# Fitting a nanobody to a helical site on a PilT domain protein

A binding site that mixes hydrocarbon with polar groups poses a double problem: a binder must cover the nonpolar patches while replacing the hydrogen bonds that polar groups lose when water leaves. Here the target was a putative PilT domain-containing protein from Candidatus Nitrososphaera gargensis, whose helices and loops presented leucines and aromatic rings among amides and carboxylates. All structures and binding outcomes were computational predictions, and none was measured in an experiment.

Target sequence: MTGNKIVIDASVIAKWYNNEALTDKALLVLQSFINGRIHLCAPEHLLYEVGNSIWKNKALSTADCMQAMNDLMEMDIEFTRLDPAMASKAMKLARDLSISYYDALYIQLSIDRHMTLLSADVKLISKARGNSNAMHLKDCQEQ

Starting nanobody: QVQLQESGGGLVQPGGSLRLSCAASGTSFRPLVMGWYRQAPGKERELVASINVIGATSYAESVEGRFTISRDNVKNTLYLQMNSLKPEDTAMYYCRDMLRKSWGQGTQVTVSS

A model of the two together, with the target as the first chain:
Amino acid sequence: MTGNKIVIDASVIAKWYNNEALTDKALLVLQSFINGRIHLCAPEHLLYEVGNSIWKNKALSTADCMQAMNDLMEMDIEFTRLDPAMASKAMKLARDLSISYYDALYIQLSIDRHMTLLSADVKLISKARGNSNAMHLKDCQEQ
Amino acid sequence: QVQLQESGGGLVQPGGSLRLSCAASGTSFRPLVMGWYRQAPGKERELVASINVIGATSYAESVEGRFTISRDNVKNTLYLQMNSLKPEDTAMYYCRDMLRKSWGQGTQVTVSS
Repeated sequence: MTGNKIVIDASVIAKWYNNEALTDKALLVLQSFINGRIHLCAPEHLLYEVGNSIWKNKALSTADCMQAMNDLMEMDIEFTRLDPAMASKAMKLARDLSISYYDALYIQLSIDRHMTLLSADVKLISKARGNSNAMHLKDCQEQ
Repeated sequence: QVQLQESGGGLVQPGGSLRLSCAASGTSFRPLVMGWYRQAPGKERELVASINVIGATSYAESVEGRFTISRDNVKNTLYLQMNSLKPEDTAMYYCRDMLRKSWGQGTQVTVSS
């Protein structure tokens, strides 16, 4: 089975554990991932962003939060460590686009790997266009 | 790992209703995202509905408005209420812990005159 590789950010993954706008579409992305139709990539700092989002969710018990992080670490998401070349390019991108270094790393990874960036963050998607292919979660179609 | 046991399948007339249950058991945790899947003869297994631990849901277009997924986090039980059943809904129905590779054994739903 051939699957598209996609860079995903915390705004999509956090919806797997929340009840908010577009959670239904995020759950469809999860299905596409676990059935192998798509492959997910992210900068390693995604883990910290999702961890903080899960920690803030008062509807989750401590045991649920611990299990969520264990599950996330054991899924087949391809996490990319920052290397010197990517670190330098992402800094230039962050300054050029007036975005955070954290956001720039998502865009830089999508550029370096020739992958679509999937996000529910309108501002991140807006800034990514012109540099890489970017798709808002609302525009995902599960076929 | 998590052990999953489906029940509630059977033979029903078109337009009828069934309620499927899936009991989840295991030593120390509850599944955070659960789904109902179905497999009709000669077809691949497909996701019908999913629900996360907080109760947010997603449905396949073919069942939206007719099926309702729900869960009881105290009992660790997943449900699928199936209304307005059609012959096309005939399939083996499976529950799954979607964040793990665990499947139930399946329960047959047959919609026939």

Nanobody positions were numbered sequentially, without an antibody numbering scheme. Each step mutated the incumbent, the best nanobody so far, and was compared with it.

## CDR1, CDR2 and the target's helices

The first step was S50->G + T57->V in CDR2, where S50 grazed target L27 and T57 grazed target D24 and L27. The pair scored below the incumbent. Both replacements kept these faint contacts, so the interface offered no clear explanation.

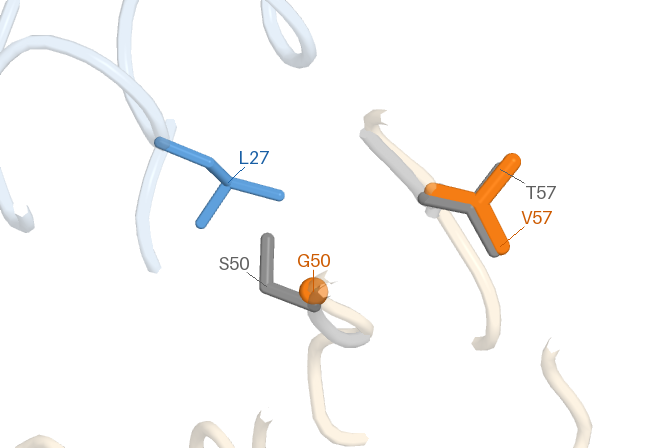
S50->G + T57->V near target L27, with old side chains in gray, new ones in orange and target residues in blue. The close-ups each come from a single predicted structure, whose polar contacts are dashed; the discussion ignores those that don't recur across predictions.

I54->F changed a CDR2 residue that lay against the target's loop residues N18, N19, A59 and L60. It scored far below the incumbent. The ring exchanged target N19 for Y17, and the salt bridge from binder R100 to target D71 disappeared, suggesting that the added bulk had shifted the whole nanobody.

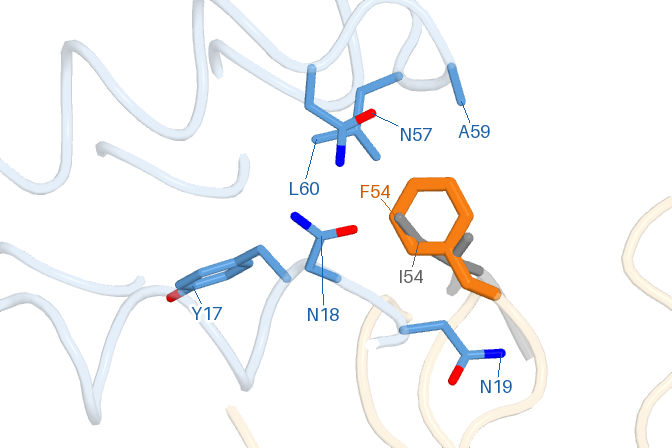
I54->F with target Y17, N18, N19, A59 and L60.

In CDR1, L32 nestled among target Y17, D64, Q67 and A68. L32->Y scored well below the incumbent. Tyrosine left target Q67, reached L60 and hydrogen-bonded to the backbone of D64 and C65, while binder V53 replaced I54 against target L60. The longer side chain probably disturbed more than its hydrogen bonds repaid.

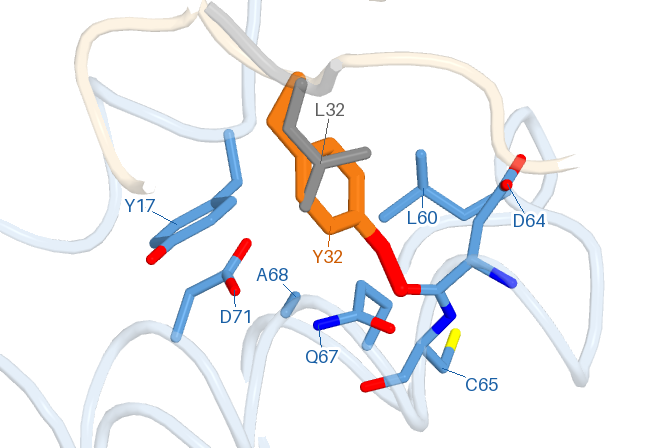
L32->Y among target Y17, L60, D64, C65, Q67 and A68.

R30->P + S58->L altered two polar contacts: R30 formed a salt bridge with target D64, and S58 lay against target D24 and L27, hydrogen-bonding to the D24 backbone. The score fell far below the incumbent's. Proline merely rested on target D64, leucine met target L27 and L28, and binder Y37 and M98 lost target Q31. Either mutation could have been responsible.

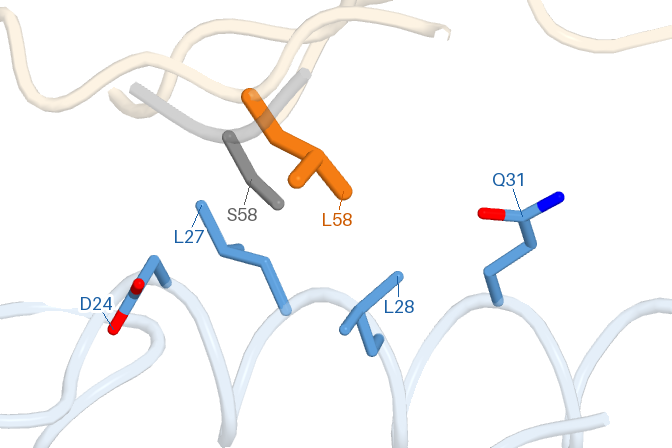
S58->L beside target D24, L27, L28 and Q31.

S58->V then changed the same serine alone, and scored level with the incumbent. Valine covered target D24, L27 and L28, although binder A56 lost target T23. Extra nonpolar contact may have offset the missing hydrogen bond, which was evidently dispensable.

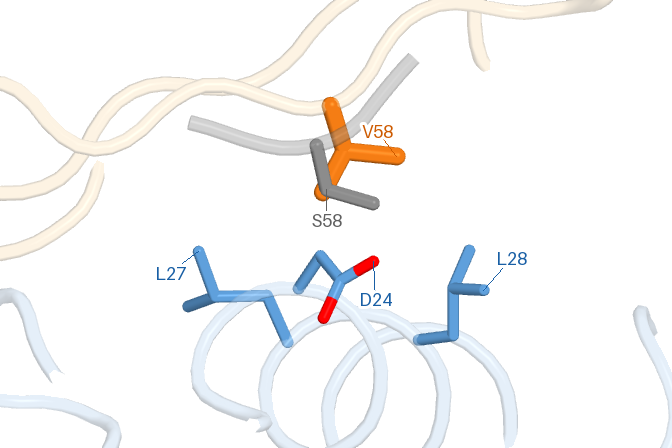
S58->V beside target D24, L27 and L28.

## CDR3 and the CDR2 turn

A56->T + R100->N replaced a CDR2 alanine touching target N19 and T23, along with the CDR3 arginine paired with target D71. This step scored far below the incumbent. Threonine hydrogen-bonded to target N19 and asparagine to target D71, but binder I54 came away from target A59 and L60. Lost charge pairing or a crowded turn could each have explained the drop.

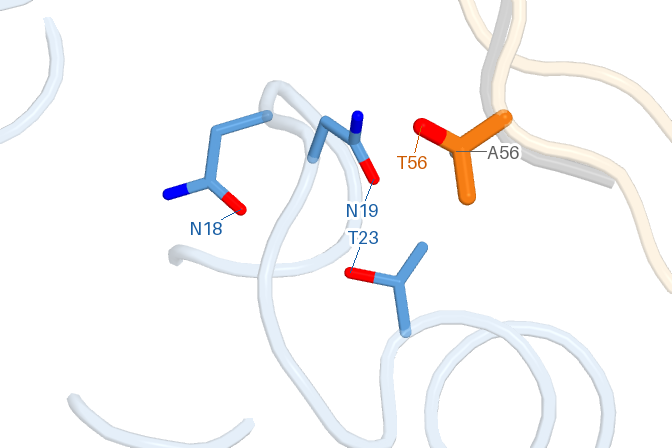
A56->T near target N18, N19 and T23.

L99->W enlarged the CDR3 residue seated among target Y17, L30, D71 and M75. It scored below the incumbent. Tryptophan gave up target L30, while binder V33 gained target L27 and binder I54 lost target L60. The double ring was probably too large to sit as leucine had.

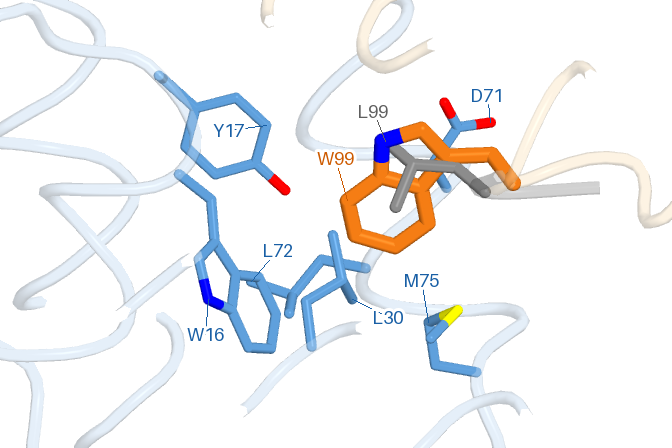
L99->W among target W16, Y17, L30, D71 and M75.

V53 in CDR2 only brushed target L60 and D64. With V53->P, the design scored far below the incumbent. Proline made firmer contact with target L60, so packing did not explain the result; its ring may have constrained the loop's backbone unfavorably.

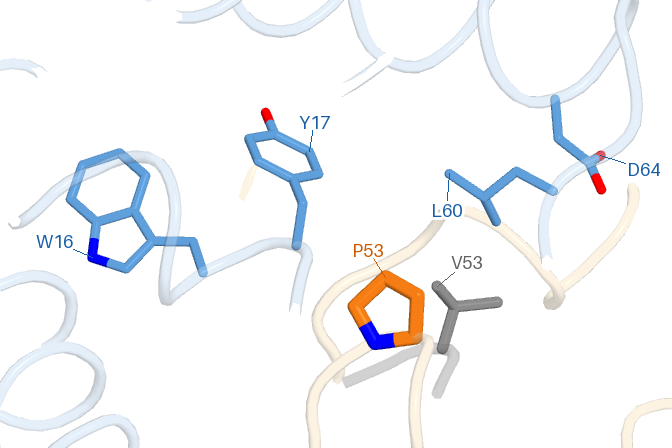
V53->P near target W16, Y17, L60 and D64.

A56->I + M98->F enlarged both the alanine against target N19 and T23 and the CDR3 methionine against target Q31 and I34. The pair scored far below the incumbent. No reliable binding arrangement was predicted, leaving crowding at either position as conjecture.

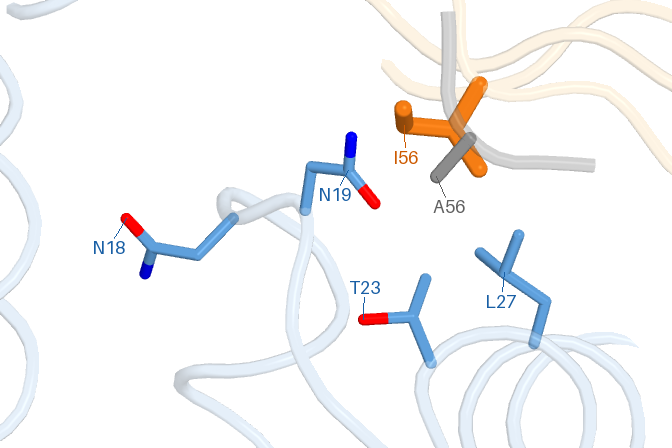
A56->I near target N18, N19, T23 and L27.

V53->I lengthened the valine at the edge of target L60 and D64, and scored about even with the incumbent. Isoleucine touched both just as lightly, so the extra carbon apparently found little to bury. A salt bridge between binder E44 and target R37 appeared elsewhere, without evident benefit.

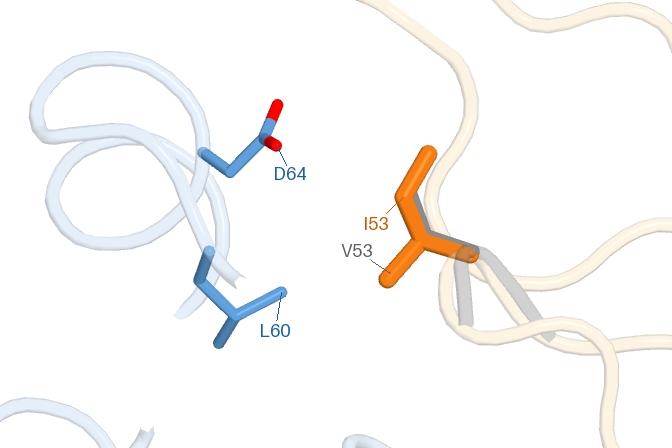
V53->I beside target L60 and D64.

S50->E + S58->G replaced two serines flanking target L27, the second also bonded to the target's D24 backbone. Together they scored far below the incumbent, which remained the starting design. Glutamate lay on target L27 and hydrogen-bonded to the L28 backbone, glycine made no lasting contact, and binder Y37 lost its hydrogen bond to target Q31. Burying a charge and stripping away packing were both plausible costs.

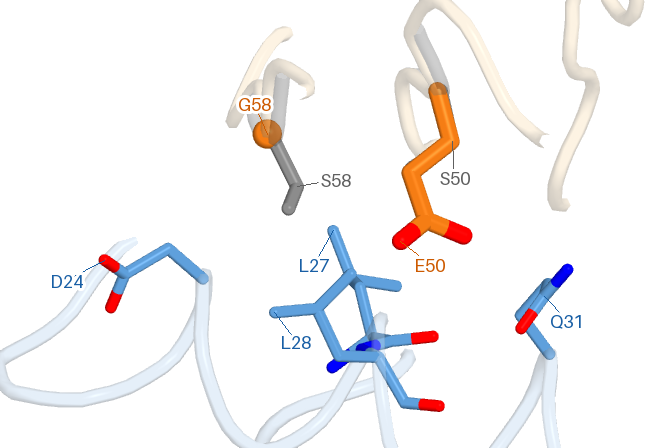
S50->E + S58->G near target D24, L27, L28 and Q31.

## The target's asparagine loop and the CDR1 edge

I54->A + G55->Y changed the isoleucine against target N18, N19, A59 and L60, and a neighboring glycine with no consistent contact. The pair scored above the incumbent and replaced it. Alanine kept target N18 and N19, hydrogen-bonding to N19 through its backbone, while tyrosine only skimmed N19. Binder N52 gained a hydrogen bond to the target's K15 backbone. The turn may have settled closer, although neither mutation could be credited alone.

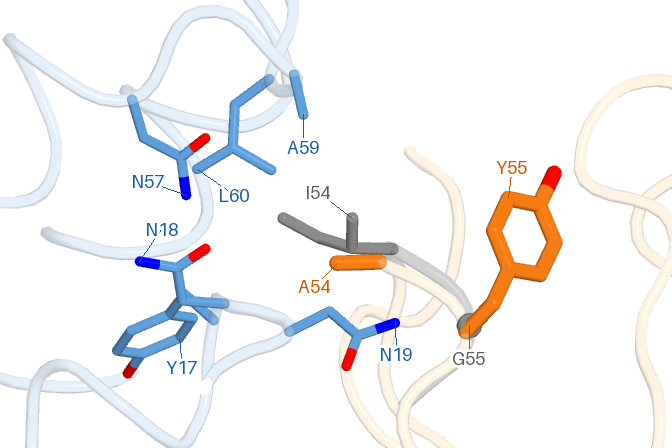
I54->A + G55->Y with target Y17, N18, N19, A59 and L60.

F29->Y added a hydroxyl to a CDR1 ring that now rested on target A63 and Q67. It scored on a par with the incumbent and was not kept. Tyrosine retained only target Q67, and binder R100 gained a salt bridge to target E74. The hydroxyl may simply have faced water.

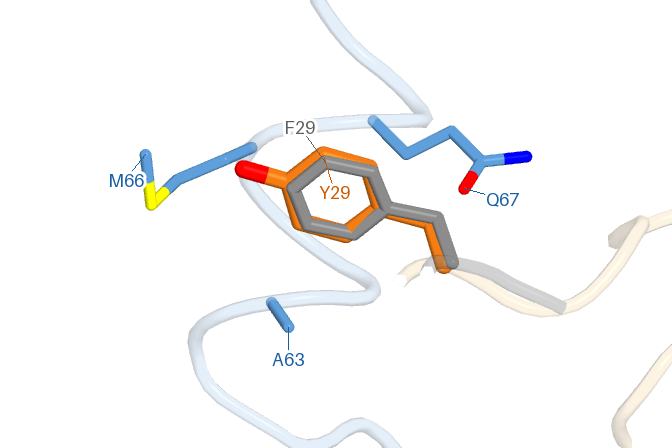
F29->Y near target A63, M66 and Q67.

A56->G removed the methyl group lying against target N19 and T23. This design scored above the incumbent and was carried forward. Glycine just brushed target N19, T23 and L27, and binder A54 lost both its packing and its hydrogen bond with N19. The contacts did not explain the gain, but glycine may have relieved strain in the turn, consistent with the poor showing of both pairs that enlarged this position.

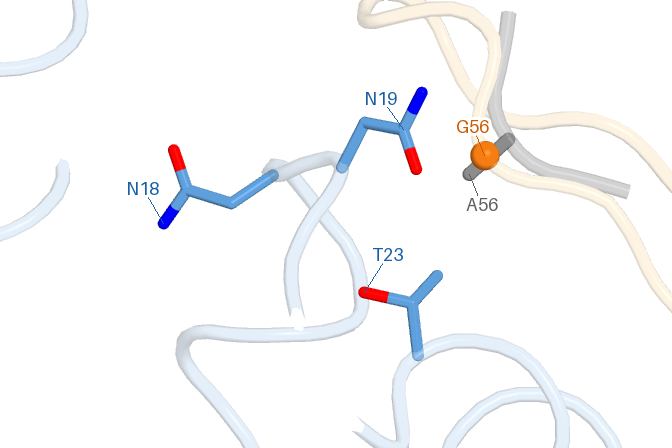
A56->G near target N18, N19 and T23.

## The nonpolar center and its borders

V33 in CDR1 sat against target L30. V33->Y scored below the incumbent. Tyrosine spread across target L27, L30 and I34 and hydrogen-bonded to the L27 backbone, but binder L32 lost target Y17 and D64, and binder Y37 lost its hydrogen bond to target Q31. The ring probably wedged its neighbors away.

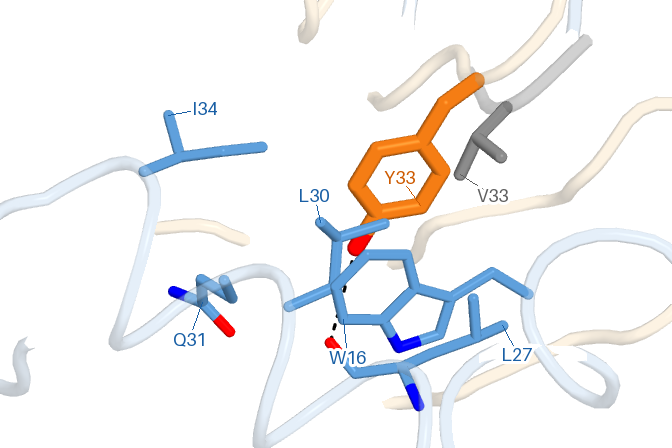
V33->Y among target W16, L27, L30, Q31 and I34.

Y59->V + L99->F combined a CDR2 position lacking stable target contact with the leucine among target Y17, L30, D71 and M75. The score roughly matched the incumbent's, and neither mutation was retained. Valine stayed clear of the target, while phenylalanine kept leucine's partners and added target W16; binder M98 also reached target L30. A single ring seemed to fit where tryptophan had not, although the paired mutation could have masked an effect.

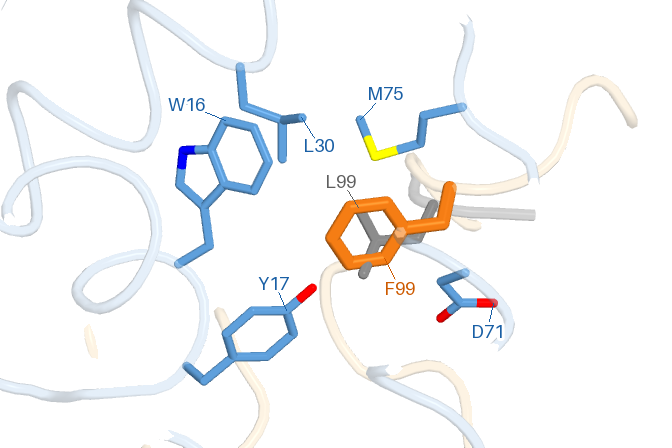
L99->F among target W16, Y17, L30, D71 and M75.

P31->L + A54->P changed a CDR1 proline grazing target Q67 and the alanine resting on target N18. This step scored far below the incumbent. Leucine found no steady partner, the new proline met target A59 instead of N18, and binder F29 lost target Q67. Removing one proline and introducing another could have reshaped either loop.

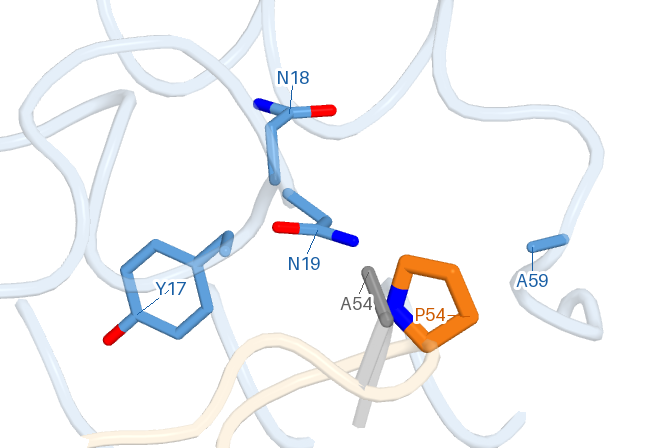
A54->P near target Y17, N18, N19 and A59.

S50->T + V53->I enlarged the serine skimming target L27 and the valine now lying against target L60. It scored below the incumbent. Isoleucine kept target L60, while threonine packed against target L27 and hydrogen-bonded to target Q31, which lost its contacts with binder Y37. Competition for that glutamine was a plausible cause, since V53->I alone had been neutral, albeit in an earlier incumbent.

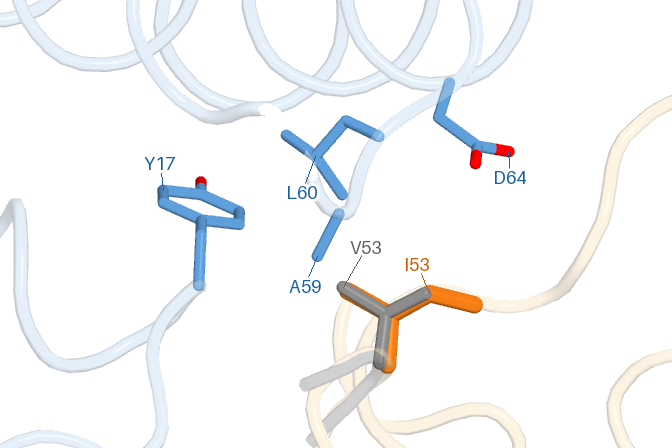
V53->I near target Y17, A59, L60 and D64.

## What the predictions favored

The best design carried I54->A + G55->Y + A56->G. It scored far above the starting nanobody, and its interface was predicted with confidence.

Final nanobody: QVQLQESGGGLVQPGGSLRLSCAASGTSFRPLVMGWYRQAPGKERELVASINVAYGTSYAESVEGRFTISRDNVKNTLYLQMNSLKPEDTAMYYCRDMLRKSWGQGTQVTVSS

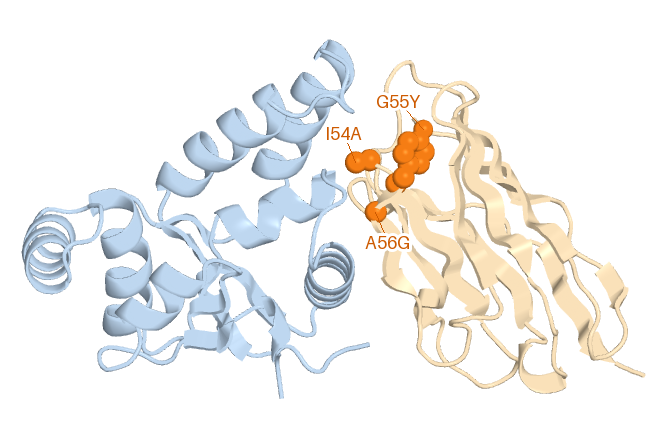
The final complex, with the target in pale blue, the binder in pale orange and side chains that differ from the start as orange spheres.

The predictions favored moderately sized nonpolar side chains at the center: binder L32 against target Y17 and A68, V33 against target L30, and L99 among target Y17, L30 and M75. Tyrosine at binder position 32 or 33 and tryptophan at 99 were disfavored, while phenylalanine at 99 appeared tolerable.

Around this center, binder R30 and R100 paired with target D64 and D71, and binder Y37 and M98 held target Q31. Those contacts were never mutated singly, but every step that broke the hydrogen bond from Y37 scored lower. Binder position 58 accepted serine or valine, and position 29 either phenylalanine or tyrosine.

At the target's asparagine loop, the favored CDR2 turn had small residues, A54 and G56, flanking Y55, whose backbone hydrogen-bonded to target N19. This arrangement accompanied hydrogen bonds from binder N52 to the backbone of target K15, W16 and N18. The predictions argued against bulk at binder position 54, proline at 53 and, less certainly, proline at 54 or larger residues at 56. Above all, they disfavored new contacts made at the expense of established neighbors.